A minibinder against mitochondrial thioredoxin-2

The starting design was an 81-residue minibinder that sat against mitochondrial thioredoxin-2 from Schizosaccharomyces, using an N-terminal loop, two strands and a helix. All structures and binding outcomes here were computer predictions, and none was measured.

Target sequence: MRGFIANSLKPHMRSFALRRSFTSSRILRKVNAVESFGDYNTRISADKVTVVDFYADWCGPCKYLKPFLEKLSEQNQKASFIAVNADKFSDIAQKNGVYALPTMVLFRKGQELDRIVGADVKTLSSLLAKYQE

Starting binder sequence: QNSNGYVRVIYLEVDGKPHRFPVYSQEEPDESEREEVREAVKVFLERTGGSEEAVKKLKELAEKLPPKVKEFYEEALKEFQ

The binder's Gly5, Val7 and Val9 made backbone-to-backbone hydrogen bonds with target Ala119, Leu101 and Tyr99, respectively. Its second strand ran past target Ala86, Ser90 and Gln94. Binder Pro22, Glu36, Glu39 and Ala40 gathered around target Trp58, and farther along the binder's helix, Val43 and Arg47 rested on target Asp87. Each variant was compared with the parent sequence, meaning the best design up to that point.

The verdict on Y6V was improved predicted binding. In the binder's N-terminal loop, Tyr6 had lain against target Ala100 and Val117, whereas the smaller valine settled against Gly118. Valine favors an extended backbone, which may have suited a position flanked by residues hydrogen-bonded to the target. Y6V was carried into the parent sequence.

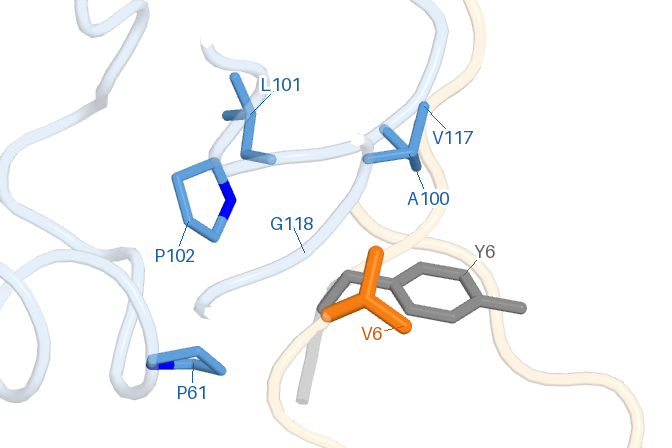
Y6V, with the old side chain in gray, the new one in orange and target residues, including Ala100, Val117 and Gly118, in blue. Only one of the repeated predictions is pictured each time, with dashes for its possible hydrogen bonds; the text goes by what most predictions agree on, which may be fewer bonds.

Given E36Q, in the first helix, predicted binding dropped sharply. Binder Glu36 had touched target Trp58 and hydrogen-bonded to the backbone of Gly60. Glutamine kept both interactions and added contact with target Cys59, so the missing charge was the likelier cause. Target Gly60 lay at the start of a helix, where exposed backbone NH groups generally welcome a carboxylate.

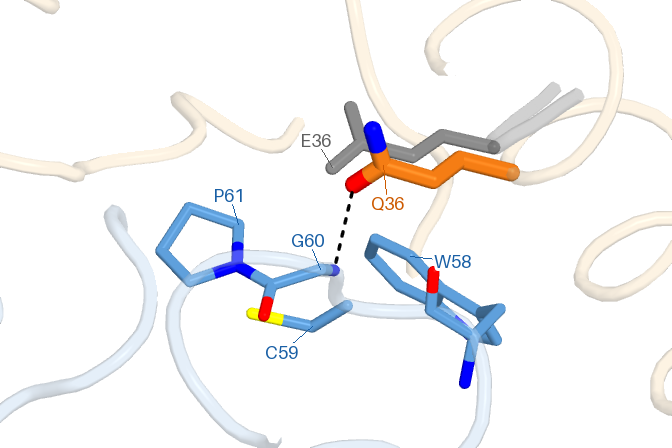
E36Q beside target Trp58, Cys59, Gly60 and Pro61.

V9I was evaluated next, and the computed call was strongly unfavorable. On the binder's first strand, isoleucine preserved valine's backbone bond to target Tyr99 and its packing with Tyr99 and Leu101, while also reaching Trp58 and Val98. Elsewhere, binder Arg20 lost its hydrogen bond to target Ser90. The extra carbon may have crowded an already close fit.

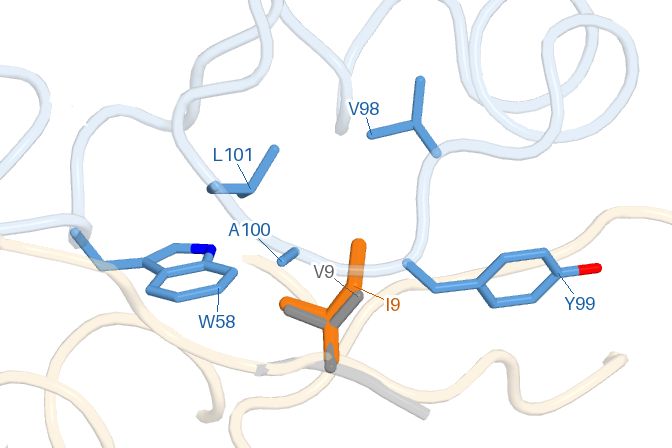
V9I among target Trp58, Val98, Tyr99 and Leu101.

Computed against the parent sequence, G16L came out negative for binding. Neither glycine nor leucine made lasting contact with the target, so the contacts offered no explanation. The loop between the binder's two strands may have needed the backbone freedom of glycine.

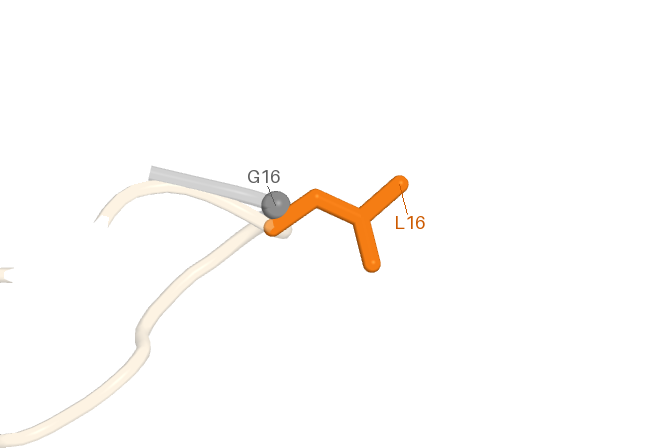
G16L, with no target residue close enough to be drawn.

The thing to know about V9M was that it greatly weakened the modelled interaction. Methionine retained valine's contacts and added target Val98 and Ala100, while the bond from binder Arg20 to target Ser90 again disappeared. Two larger hydrophobic residues had now touched more of the target and fared much worse, suggesting a size limit at this strand position.

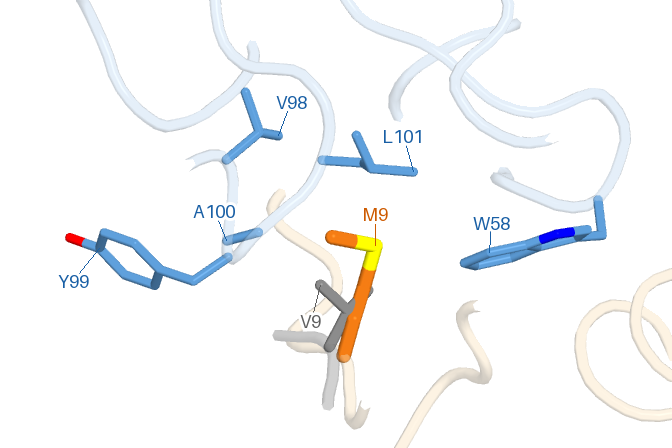
V9M among target Val98, Tyr99, Ala100 and Leu101.

The replacement E36I brought a steep decline in predicted binding. The variant could not be placed reliably on the target, so its contacts were unknown. Isoleucine has neither the charge nor the polar side chain of glutamate, and probably could not take over its role beside target Gly60.

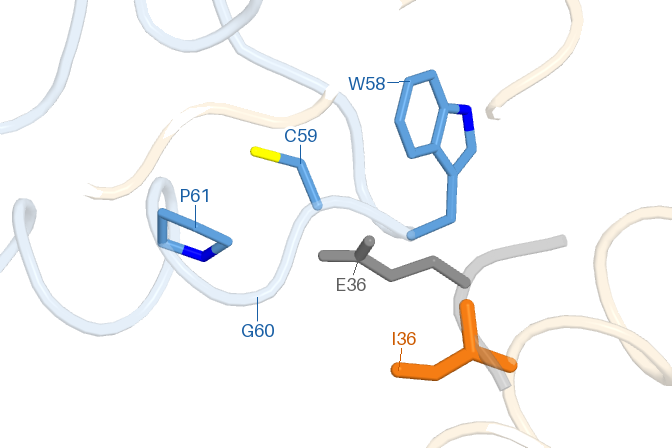
E36I with target Trp58, Cys59 and Gly60.

For P18A, the verdict was greatly reduced predicted binding. On the binder's second strand, Pro18 had nestled against target Ser90, Asp91 and Gln94. Alanine kept the hydrogen bond from its backbone to Ser90 but gave up that packing, a loss apparently not repaid by a new contact between binder Val9 and target Trp58.

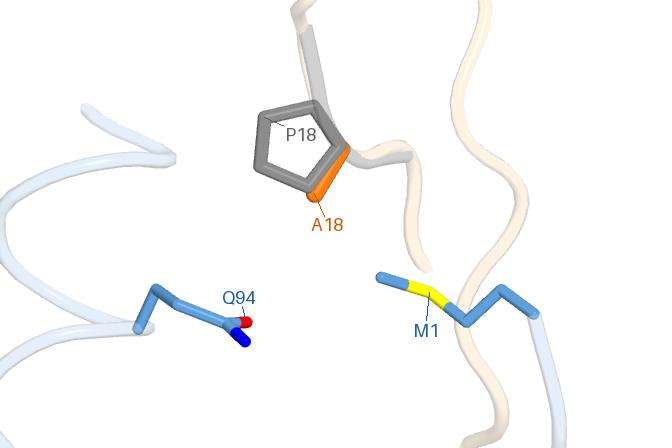
P18A with target Met1 and Gln94, the old binder laid onto the new pose.

With A40D, modelled binding fell a long way. Ala40, in the binder's first helix, had set its methyl group against target Trp58, and the aspartate variant yielded no trustworthy structure of the complex. A larger, charged side chain pressed against an indole ring would have to shed water with little in return, so either size or charge could have been responsible.

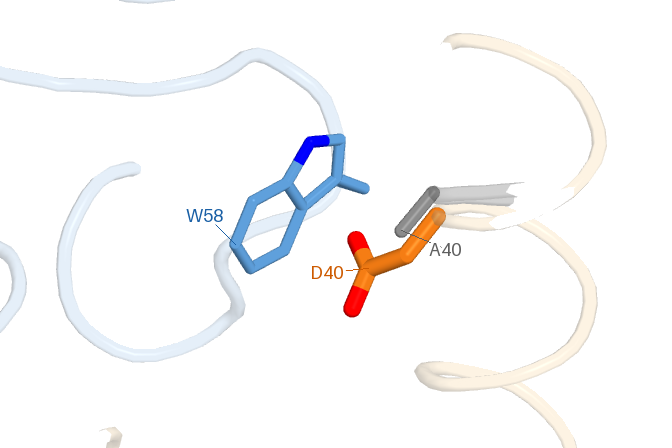
A40D beside target Trp58, the variant laid onto the earlier design's pose.

When N2K was evaluated, the predicted effect on binding was roughly neutral, and the parent sequence was retained. Neither residue at this position near the binder's N-terminus stayed in touch with the target. Binder Arg20 lost its bond to target Ser90 here too, which suggested that this loss alone did not explain the results at position 9.

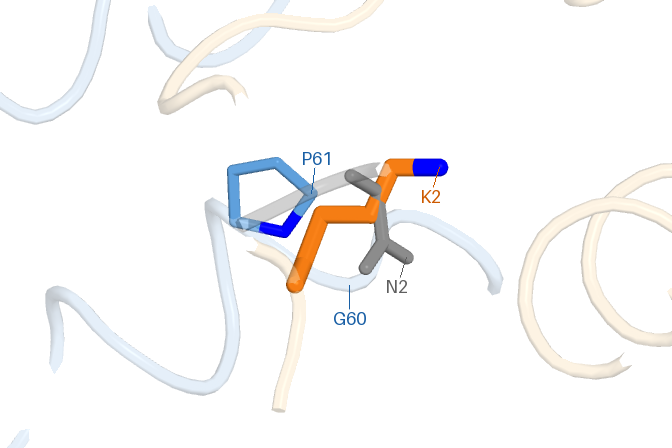
N2K with target Gly60 and Pro61, the old binder laid onto the new pose.

Set against the parent sequence, P22W was strongly negative for computed binding. Pro22, on the binder's second strand, had rested against target Trp58, and with tryptophan in its place no dependable arrangement of the complex emerged. A second bulky indole ring probably could not fit where the compact proline had been.

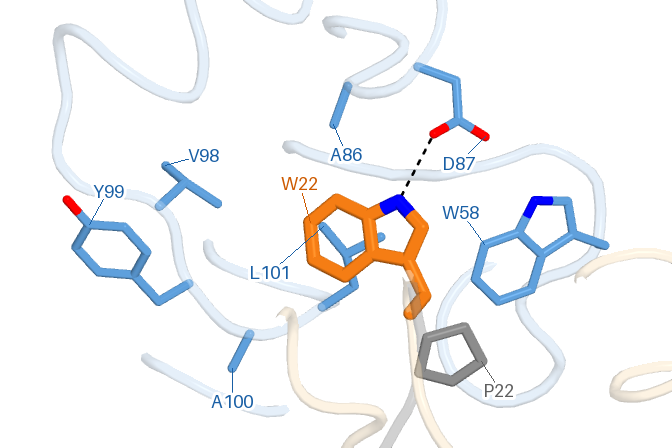
P22W with target Trp58, Ala86, Asp87 and Leu101.

What mattered about V7G was that it severely weakened the predicted interaction. Binder Val7 had leaned on target Pro61 while pairing its backbone with that of Leu101. With glycine, the binder's placement became uncertain. Glycine can in principle make the same backbone bond, so the likely costs were the missing hydrophobic side chain and a more flexible loop, less ready to hold that bond in position.

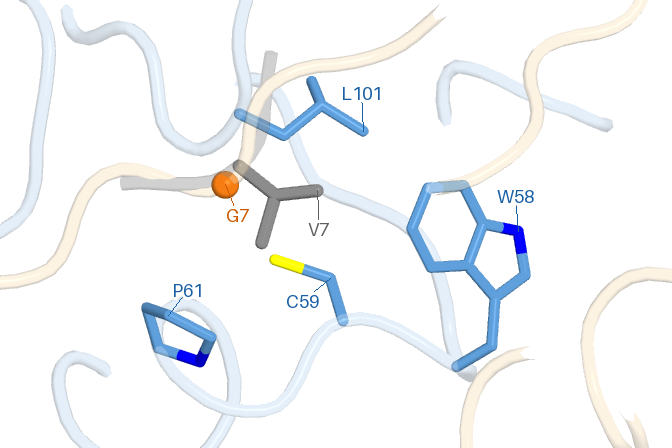
V7G with target Trp58, Cys59, Pro61 and Leu101.

The replacement P18S produced little change in predicted binding, and it was not carried forward. Serine kept the hydrogen bond from its backbone to target Ser90 and, like alanine, lost proline's packing. Unlike alanine, it formed a hydrogen bond to target Gln94. Since the two residues differ by only a hydroxyl group, that polar contact plausibly made up for the lost ring.

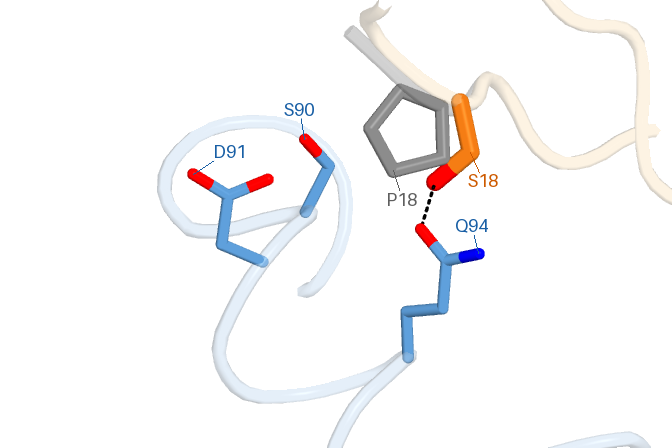
P18S beside target Ser90, Asp91 and Gln94.

The verdict on G5Y was reduced predicted binding. In the binder's N-terminal loop, tyrosine maintained glycine's backbone bond to target Ala119 and gained contact with Pro61, so no lost contact accounted for the result. Making room for a large ring may have strained a loop conformation that glycine adopted easily.

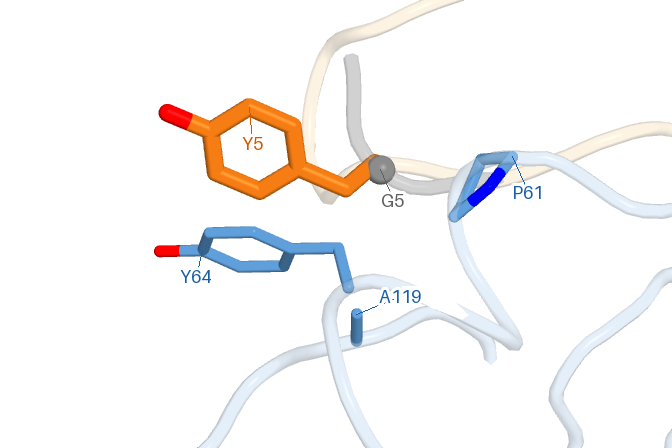
G5Y with target Pro61, Tyr64 and Ala119.

Given R47H, computed binding dropped. Arg47, in the binder's first helix, had reached both Asp87 and Lys88 of the target, whereas histidine touched only Asp87. Histidine is shorter and mostly uncharged at neutral pH, so it probably gave up some attraction to the acidic Asp87 as well as some reach.

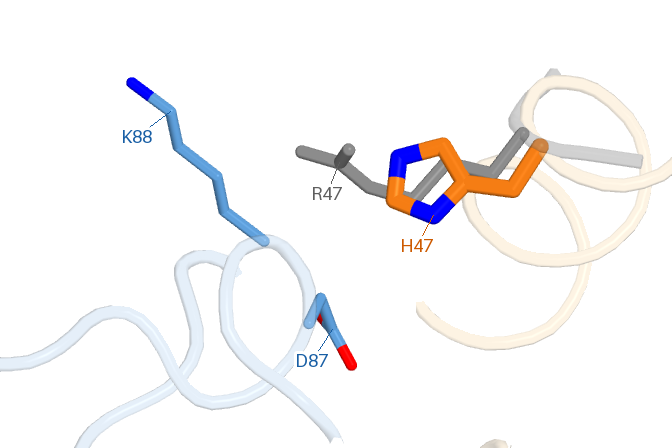
R47H beside target Asp87 and Lys88.

E36H was evaluated, and the call on predicted binding was strongly unfavorable. Like glutamate, histidine touched target Trp58 and hydrogen-bonded to the backbone of Gly60. Elsewhere, binder Val7 gained contact with target Trp58, and binder Arg20 lost its bond to target Ser90. As with glutamine, keeping the local contacts was not enough, which again pointed to the negative charge.

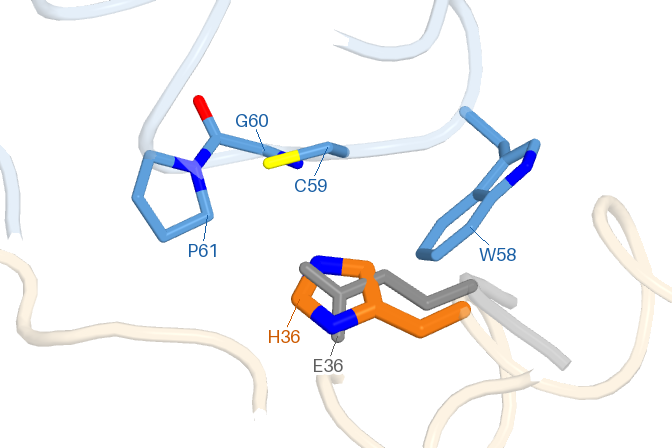
E36H beside target Trp58, Cys59, Gly60 and Pro61.

Computed against the parent sequence, E39K was negative for binding. Both glutamate and lysine lay against target Trp58 from the binder's first helix, so the contacts did not distinguish them. The charge reversal was a possible cause, perhaps through repulsion from nearby target Lys63, although the acidic Asp57 was also close.

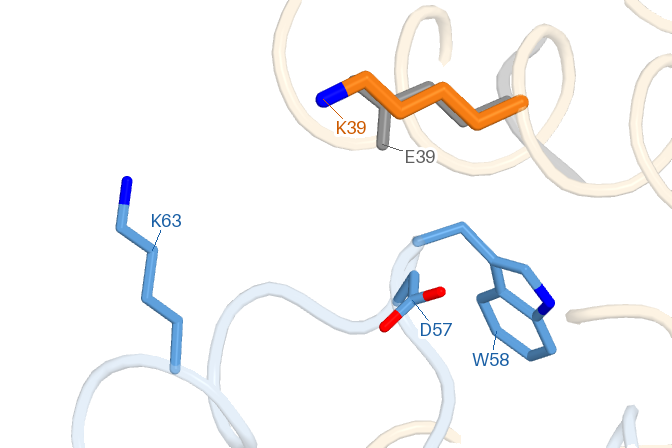
E39K with target Asp57, Trp58 and Lys63.

The point about E39D was that it left the modelled interaction much as it was, and the parent sequence stood. Aspartate, though shorter than glutamate, still touched target Trp58. Taken with the lysine variant, this suggested that binder position 39 was more sensitive to charge than to a small loss of length.

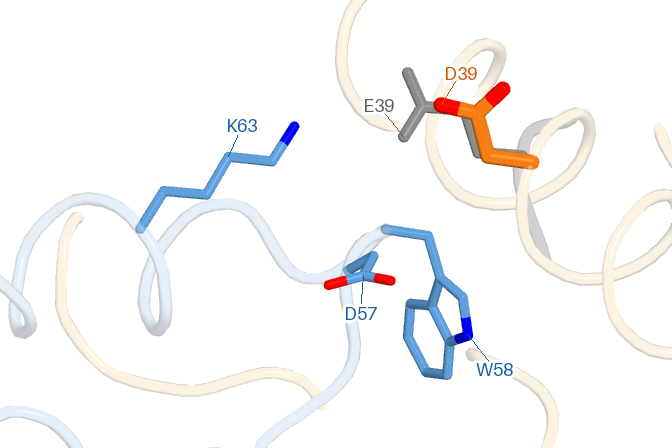
E39D with target Asp57, Trp58 and Lys63.

The replacement E36A led to a large decline in predicted binding. Alanine still touched target Trp58 but lost the hydrogen bond to the backbone of Gly60. Glutamine, isoleucine, histidine and alanine differed widely in size and polarity, yet all had fared much worse than glutamate. The simplest reading was that this position needed a carboxylate.

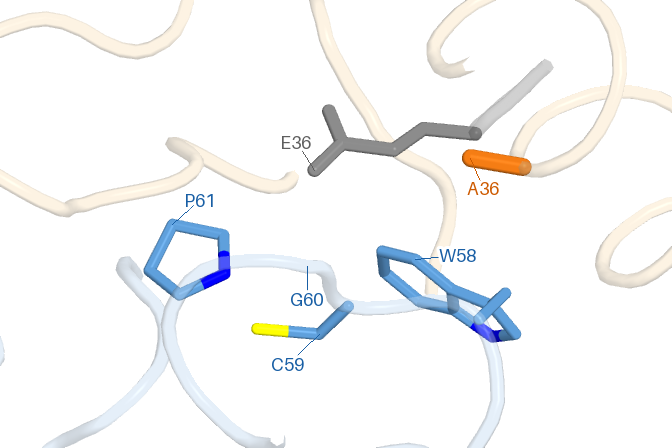
E36A with target Trp58, Cys59 and Gly60.

For R20P, the verdict was greatly improved predicted binding. On the binder's second strand, Arg20 had lain against target Ala86 and Ser90 and hydrogen-bonded to both backbones. Proline gave up those bonds and instead fitted against target Trp58, Ala86 and Asp87, while binder Val9 also came into contact with Trp58. Proline often disrupts strands, but here its compact, rigid ring may have completed the nonpolar surface around the tryptophan, a better bargain than hydrogen bonds from a long, flexible arginine. R20P was carried into the parent sequence.

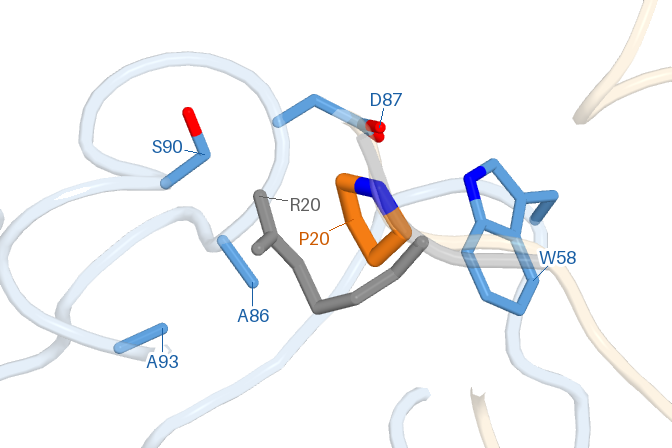
R20P among target Trp58, Ala86, Asp87 and Ser90.

The best design overall carried Y6V and R20P. It was predicted to bind far better than the starting design, and its interface was modelled with confidence.

Final binder sequence: QNSNGVVRVIYLEVDGKPHPFPVYSQEEPDESEREEVREAVKVFLERTGGSEEAVKKLKELAEKLPPKVKEFYEEALKEFQ

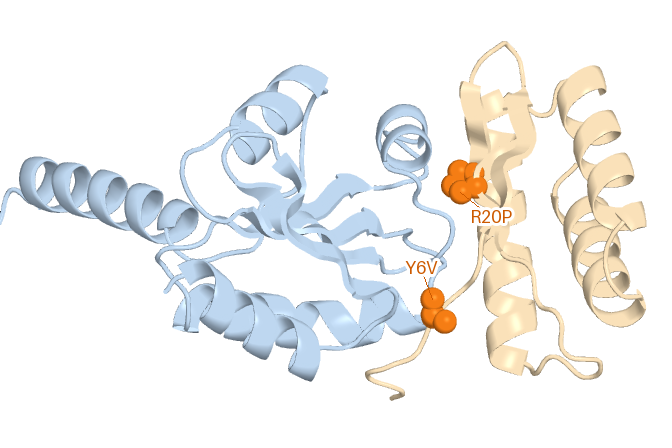
The whole final complex, with the target in pale blue, the binder in pale orange and the side chains from Y6V and R20P as orange spheres.

The predictions favored a binder that enclosed target Trp58 with compact, nonpolar side chains, supplied here by Val9, Pro20, Pro22 and Ala40. Larger residues at binder positions 9 and 22, and aspartate at 40, were strongly disfavored. Beside this cluster, they favored glutamate at binder position 36, bonded to the backbone of target Gly60, and either acidic residue over lysine at 39. Arginine was preferred to histidine at binder position 47, facing target Asp87 and Lys88.

Along the stretch that paired with the backbone of target Tyr99, Leu101 and Ala119, the predictions favored glycine at binder position 5 and valine at 6, 7 and 9. Binder position 18 appeared to need a side chain that engaged target Gln94, either by packing, as proline did, or by a hydrogen bond, as serine did. Binder Tyr11 and Val43 also lay in the interface but were never varied. The things to avoid, on these predictions, were removing the charge at 36, trimming away the side chain at 7, putting bulk in place of the loop glycines at 5 and 16, and enlarging a residue merely to touch more of the target.